An antibody Fv against a methyltransferase type 11 domain-containing protein

The target, a methyltransferase type 11 domain-containing protein from Ignavibacteria, is represented by this sequence: MKIIIGAGRTKYKGWFNTDKRILNVTDEKHFQRLFGKRKIDFILAEHVLEHLTIDQINMMIKNLEKYSNENLNIRIAVPDGNNSDNNYINMVKPGGTGDGSSDHKNLFTYKSLNKIFLKHRFRPTLVEYWDETGIFHSSYNDDEKGNILRSSVNDPRNKEDKLFYTSLIVDYHK

The starting Fv has these chains: VH: QVQLKQSDAELVKPGASVKISCKASGYTSNNIIAHWVKQKPEQGLDWIGYINTRDDEIKYNEKFKDKVTLTADKSSSTASMHLNSLTSEDSAVYFCKRNYYRNMYWGQGTTLTVSS VL: DILMTQSHKFMSTSVGDRVSITCKASQDILQMLAWYQQKPGRSPKVLIYSASKRVTGVPDRFTGSGSGTDFTLTISNVQSEDLTDYFCQQMYEVPLTFGVGTKLELK

Structure prediction before any mutation:
Amino acid sequence: MKIIIGAGRTKYKGWFNTDKRILNVTDEKHFQRLFGKRKIDFILAEHVLEHLTIDQINMMIKNLEKYSNENLNIRIAVPDGNNSDNNYINMVKPGGTGDGSSDHKNLFTYKSLNKIFLKHRFRPTLVEYWDETGIFHSSYNDDEKGNILRSSVNDPRNKEDKLFYTSLIVDYHK
Amino acid sequence: QVQLKQSDAELVKPGASVKISCKASGYTSNNIIAHWVKQKPEQGLDWIGYINTRDDEIKYNEKFKDKVTLTADKSSSTASMHLNSLTSEDSAVYFCKRNYYRNMYWGQGTTLTVSS
Amino acid sequence: DILMTQSHKFMSTSVGDRVSITCKASQDILQMLAWYQQKPGRSPKVLIYSASKRVTGVPDRFTGSGSGTDFTLTISNVQSEDLTDYFCQQMYEVPLTFGVGTKLELK
Repeated sequence: MKIIIGAGRTKYKGWFNTDKRILNVTDEKHFQRLFGKRKIDFILAEHVLEHLTIDQINMMIKNLEKYSNENLNIRIAVPDGNNSDNNYINMVKPGGTGDGSSDHKNLFTYKSLNKIFLKHRFRPTLVEYWDETGIFHSSYNDDEKGNILRSSVNDPRNKEDKLFYTSLIVDYHK
Repeated sequence: QVQLKQSDAELVKPGASVKISCKASGYTSNNIIAHWVKQKPEQGLDWIGYINTRDDEIKYNEKFKDKVTLTADKSSSTASMHLNSLTSEDSAVYFCKRNYYRNMYWGQGTTLTVSS
Repeated sequence: DILMTQSHKFMSTSVGDRVSITCKASQDILQMLAWYQQKPGRSPKVLIYSASKRVTGVPDRFTGSGSGTDFTLTISNVQSEDLTDYFCQQMYEVPLTFGVGTKLELK
């Protein structure tokens, strides 16, 4: 199965859309009800994890692991704390000026996000990120692992010569 | 097209200080992100450090932290590296590398010769 | 500091051959590795970033592979202009260390 967590209005052909009412990622009973004998192959979570505490993310990973195949891919997109633009950081930081930022719990970097998933033995593949020296890296294209609307190529705020918005995009797998 | 021009080669005496500059043209960003690299003949490349004017963030390779001071001037789009207390071990070619969007640009290099 | 080891300082080859240059990191650096070419008296030129992504304008004969600790730059159909120096650099954490380089020479 291919699952979108916190989908909002996002719909992709062949993906099962969920919101907190249908799938609360911290509630194993929701996983049992939805996935029972079926196994998850792909998870897409675009701009969800920054709204969760670290404990909630750990609970989510344990639930995903229990109800998934061994070839599970988890695609995460979150605001990138290493983005070199001060206007961007002020918008996305916890308590920042952007939509939903008042509810942000964390501003992740690839190191801080990877640390959480490595505790559960998930290996990261960095898809789109700023490194610690201010260089932007992307291998992102729309693919079968899940499309990210707030990617460098898809976000309408971006121009040919300047990135106004980027996400940290990481694939987690075993 | 973005172009990086580094200051001309320098011949200086031991104990002196020098400033190597790296000016960008065709570059329209409000922030300067500049890396500095040292290369001695027949030796590899040494990463010296970087400066990012977004948060005034400066990070140095520990082996250069007492030798080097990095600065940047947004109004002139110039990154600069100050080397102090020069010795013959500081004789090398110094490169600046600047980041803009998806691209990485290298200066032409500045040869520093420290000789009595 | 992360040590980047290029096991061969020199490699001999012939025009038209296939050659592989290796780079090993002292710890897991994911795919965060760049490959550079440097001709005498010139600045380094980026060939490959993120271990396997070719920079626009770099010939298809240059291929990067690997992740974690073991990385390879492969040059297929070596040309005379390829007979120069190659460096790897890890981009995982500061200081952003380089390998010592591999010089590709005519056999």

The target site centres on strands bearing Leu126, Tyr129, Trp130 and Gly134 to Ser138, with Thr133 in a connecting loop. Around them lie the Gly81 to Ile89 segment, the helical Tyr110, and a loop from Lys159 to Leu163. Numbering is sequential along each chain and follows no antibody scheme. Nothing here has been measured: all structures and binding outcomes are computed.

In the starting design, the first baseline, heavy-chain Arg54 hydrogen-bonds to the backbone of target Asn83 and rests against Asn83, Ser84, Asn86 and Ile89. Heavy-chain Asn31 bonds to the target's Ser84 backbone. Heavy-chain His35 meets target Thr133, while heavy-chain Asn99 and Met104 meet target Ile135. Light-chain Leu30, Gln31 and Met32 gather around target Leu126.

Round 1 pairs heavy-chain M104L with light-chain S50R, and the predicted effect on binding is essentially nil. In CDR-H3, leucine loses the methionine's contact with target Ile135. In CDR-L2, where serine only grazes target Tyr129 and His137, arginine lies against Tyr129 and bonds to the Leu126 backbone. The pose shifts and other hydrogen bonds are exchanged, so gains and losses may cancel. The baseline stays.

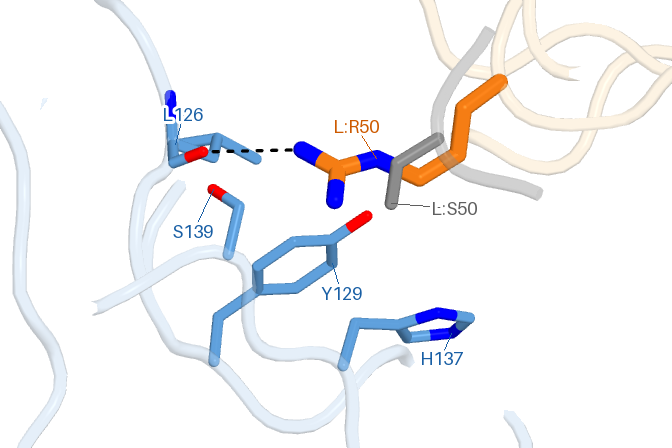
Light-chain S50R is shown with the old side chain gray, the new one orange, and target Leu126, Tyr129, His137 and Ser139 blue. In every panel, a dashed line is a polar contact in that particular model; the text counts only contacts that most of the models share.

In round 2, heavy-chain R54F is predicted to be detrimental to binding. The variant has no reliable pose, so its contacts are unknown. Phenylalanine cannot donate the hydrogen bond that this CDR-H2 arginine gives to target Asn83, which may contribute. Arginine is retained.

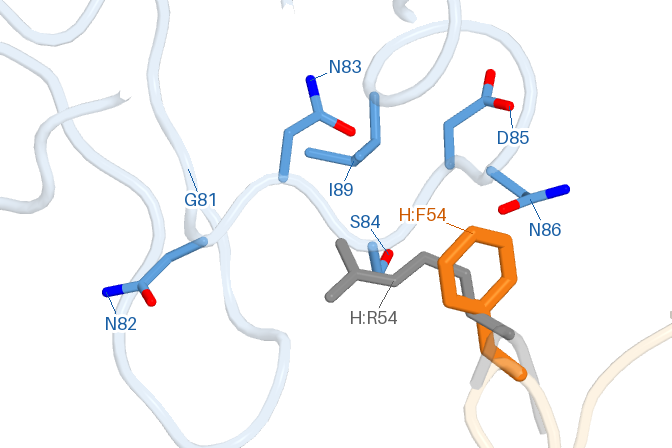
Heavy-chain R54F is shown with target Asn83, Ser84, Asn86 and Ile89.

Round 3 tries heavy-chain R54H, and modelled binding drops. Again the Fv cannot be placed with confidence. Histidine can donate a hydrogen bond but is shorter and mostly neutral, suggesting that arginine's reach or charge also matters. The baseline is unchanged.

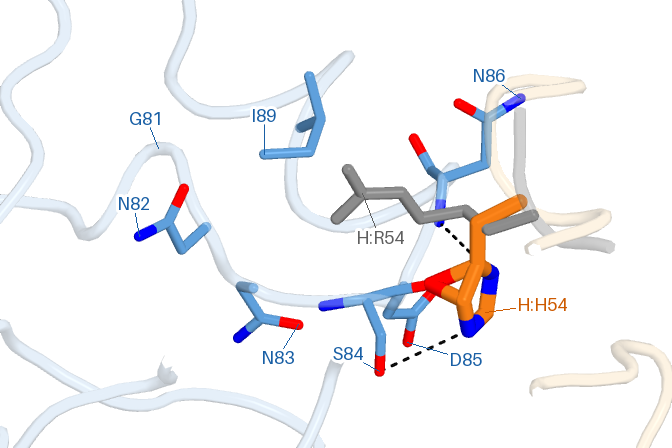
Heavy-chain R54H is shown beside target Gly81 to Asn86 and Ile89.

The round 4 variant, heavy-chain I33Q with light-chain M32W, may well bind less tightly than the baseline, by prediction. The CDR-H1 isoleucine brushes target Ser84, Thr133 and Gly134, and the CDR-L1 methionine lies against target Tyr110 and Leu126. Tryptophan may be too bulky there, but no dependable pose emerges and the two effects cannot be separated. Neither substitution is kept.

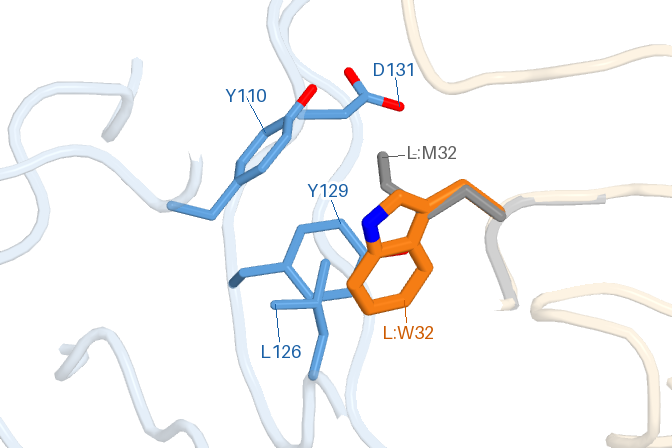
Light-chain M32W is laid onto the earlier design's pose beside target Tyr110, Leu126, Tyr129 and Asp131.

In round 5, light-chain L30R reduces predicted affinity. The CDR-L1 leucine covers target Pro124 and Leu126, a nonpolar patch that probably suits a charged group poorly. The arginine variant's placement is uncertain, and leucine stays.

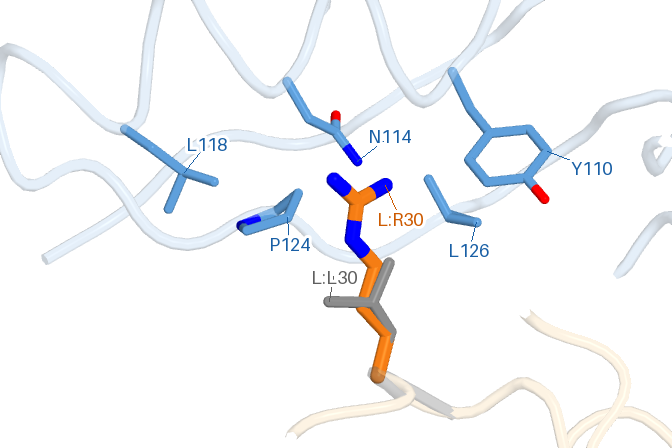
Light-chain L30R is laid onto the earlier design's pose near target Tyr110, Pro124 and Leu126.

The computed effect of light-chain S50T, in round 6, is to reduce binding. Threonine adds only a methyl group to a serine in glancing contact with target Tyr129 and His137. No trustworthy pose results, and since the larger arginine is accommodated in round 1, the contacts offer no clear explanation. Serine remains.

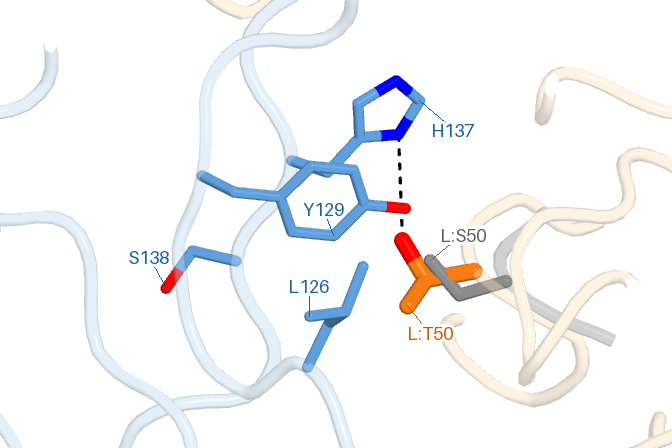
Light-chain S50T is shown with target Leu126, Tyr129, His137 and Ser138.

In round 7, heavy-chain Y101Q is highly beneficial to predicted binding. The CDR-H3 tyrosine only skims target Phe136, Lys162 and Leu163. Glutamine settles against target Trp130, Lys162 and Leu163 and hydrogen-bonds to the Leu163 backbone, while its own backbone bonds to that of Phe136. A slim, flexible amide apparently fits where the ring does not. Heavy-chain Asn99 also gains a bond to target Thr133, and light-chain Met32 reaches target Asp131. This variant becomes the baseline.

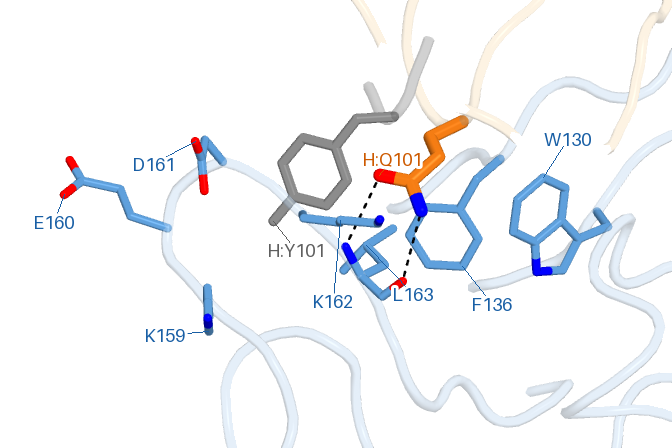
Heavy-chain Y101Q is shown with target Trp130, Phe136 and Lys159 to Leu163.

Round 8 tries heavy-chain S29L, and modelled binding drops sharply. Neither residue touches the target steadily. Light-chain Glu93 gains a salt bridge to target Lys111, but the contacts just acquired by heavy-chain Asn99 and light-chain Met32 disappear. The effect is presumably indirect, and the substitution is set aside.

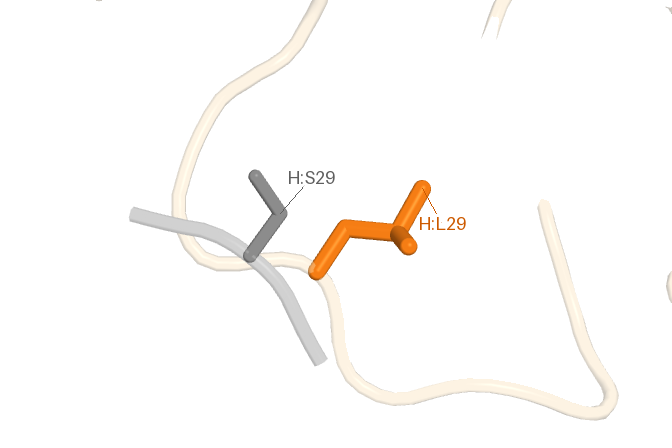
Heavy-chain S29L is shown, with no target residue close enough to draw.

In round 9, heavy-chain Q101L with heavy-chain M104F is expected to bind far less tightly than the baseline. Phenylalanine keeps the methionine's contact with target Ile135. Leucine still meets target Trp130, but loses Lys162 and Leu163, and its backbone bond moves from Phe136 to Gly134. Heavy-chain His35 and Asn99 lose their bonds to the target's Thr133 backbone. The missing amide is a plausible cause, though neither substitution is isolated. Both are discarded.

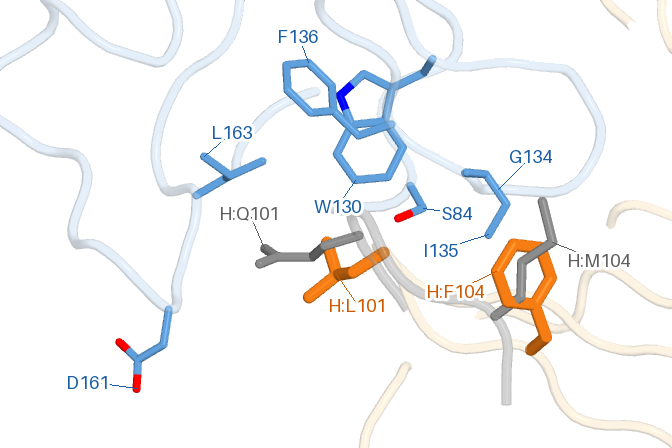
Heavy-chain Q101L and M104F are shown with target Trp130, Gly134, Ile135, Phe136 and Leu163.

In round 10, heavy-chain Y100H greatly reduces predicted affinity. Tyrosine lightly touches target Ile135 and Lys162, whereas histidine has no lasting contact. Heavy-chain Arg102 leaves target Leu163, although heavy-chain Tyr50 gains contact with target Thr133. These changes hardly explain so large a loss; the tyrosine may support the shape of CDR-H3. It is retained.

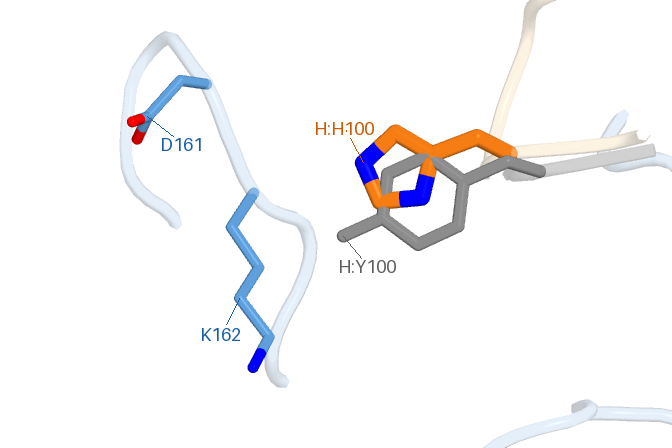
Heavy-chain Y100H is shown with target Asp161 and Lys162.

Round 11 combines heavy-chain I32V with light-chain M32Q, and the computed effect is to improve binding. The heavy-chain position makes no steady contact before or after. The light-chain methionine lies against target Tyr110, Leu126, Tyr129 and Asp131; glutamine keeps Tyr129 and hydrogen-bonds to Tyr110. Light-chain Tyr49 gains contact with target Ile135, while light-chain Tyr92 releases target Tyr110. An amide may suit the tyrosine hydroxyls here, but the credit belongs to the pair, and both enter the baseline.

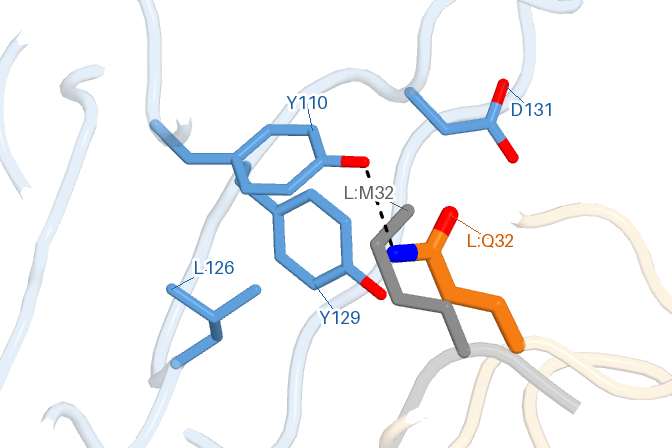
Light-chain M32Q is shown with target Tyr110, Leu126, Tyr129 and Asp131.

In round 12, heavy-chain R54D is detrimental to predicted binding. The baseline arginine bonds to the backbones of target Gly81 and Asn83 and lies along Ser84, Asn86 and Ile89. Aspartate reaches only Asn86, touching it and bonding to its backbone. Heavy-chain Asn31 also loses its bond to target Ser84. A short acid seems unable to span this segment, and the baseline stands.

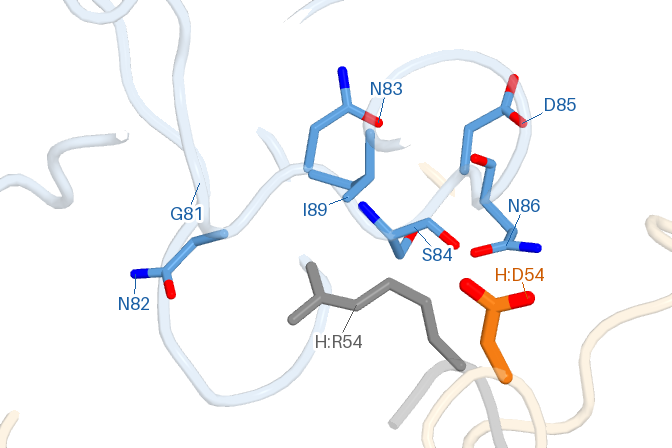
Heavy-chain R54D is shown with target Gly81, Asn83, Ser84, Asn86 and Ile89.

Round 13 tries heavy-chain R54N, and modelled binding falls steeply. Asparagine loses the arginine's hydrogen bonds and merely brushes target Asn83, Asn86 and Ile89. Heavy-chain Gln101 gains contact with target Lys162 but loses Trp130 and its backbone bond to Phe136. Because a neutral residue also fares poorly, negative charge alone is unlikely to explain round 12. Arginine stays.

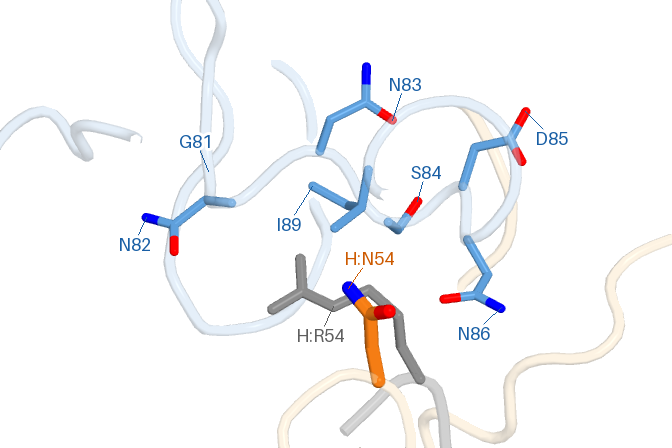
Heavy-chain R54N is shown beside target Gly81 to Asn86 and Ile89.

Round 14 returns to heavy-chain S29L, and by prediction this variant may well bind more tightly than the baseline. The position still makes no steady contact. Heavy-chain Ile33 now meets target Thr133, heavy-chain Asn99 meets target Gly134, and heavy-chain Gln101 adds a backbone bond to that glycine. Bonds to the target's Gly81 and Ser84 backbones are lost, as is the contact of light-chain Leu30 with target Leu126. The reversal from round 8 points to the round 11 substitutions; perhaps the smaller heavy-chain Val32 leaves room for leucine. S29L is kept.

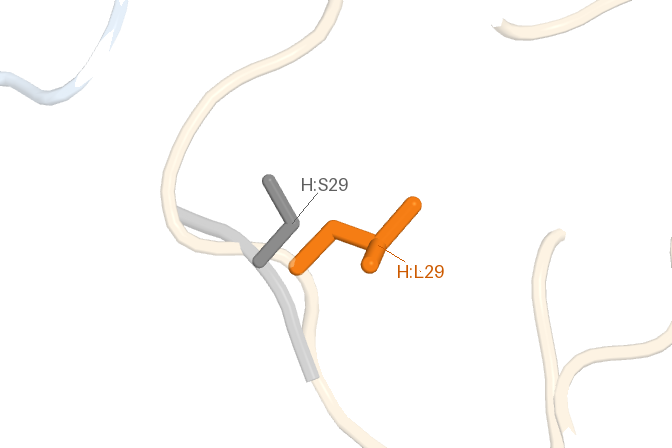
Heavy-chain S29L is shown without target residues, none being near enough to draw.

The best design carries heavy-chain S29L, I32V and Y101Q with light-chain M32Q. It has a confidently modelled interface and is predicted to bind far better than the start: VH: QVQLKQSDAELVKPGASVKISCKASGYTLNNVIAHWVKQKPEQGLDWIGYINTRDDEIKYNEKFKDKVTLTADKSSSTASMHLNSLTSEDSAVYFCKRNYQRNMYWGQGTTLTVSS VL: DILMTQSHKFMSTSVGDRVSITCKASQDILQQLAWYQQKPGRSPKVLIYSASKRVTGVPDRFTGSGSGTDFTLTISNVQSEDLTDYFCQQMYEVPLTFGVGTKLELK

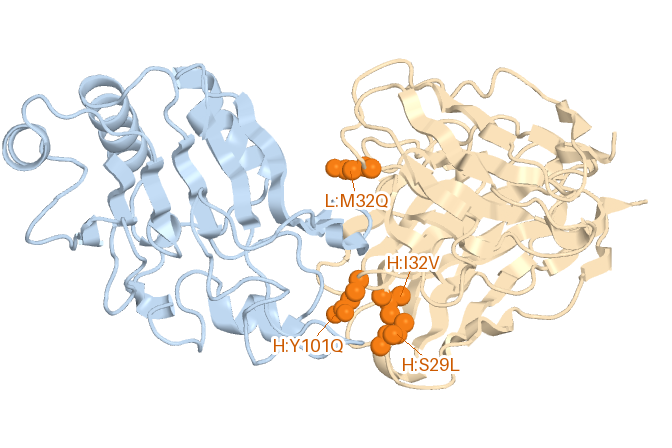
The final complex is shown with the target pale blue, the binder pale orange, and side chains that differ from the start as orange spheres.

The predictions favor a binder anchored on the target's Trp130 to Phe136 stretch and on Leu163. The clearest preference is for glutamine at heavy-chain position 101, whose amide bonds to the target's Leu163 backbone while its main chain pairs with Gly134 and Phe136. Around it, heavy-chain His35 and Asn99 hydrogen-bond to target Thr133, heavy-chain Met104 covers target Ile135, and heavy-chain Arg102 lies on target Phe136 and Leu163.

On the flanks, they favor the long arginine at heavy-chain position 54 against target Ser84, Asn86 and Ile89, where it still packs in the final model without its earlier hydrogen bonds. Small or flexible polar residues, light-chain Gln31, Gln32 and Ser50, bond among them to target Tyr110, Tyr129 and His137. The predictions disfavor aromatic or short replacements at heavy-chain 54, histidine at heavy-chain 100, arginine at light-chain 30 and threonine at light-chain 50. A position outside the interface, such as heavy-chain 29, can help or harm depending on the rest of the sequence.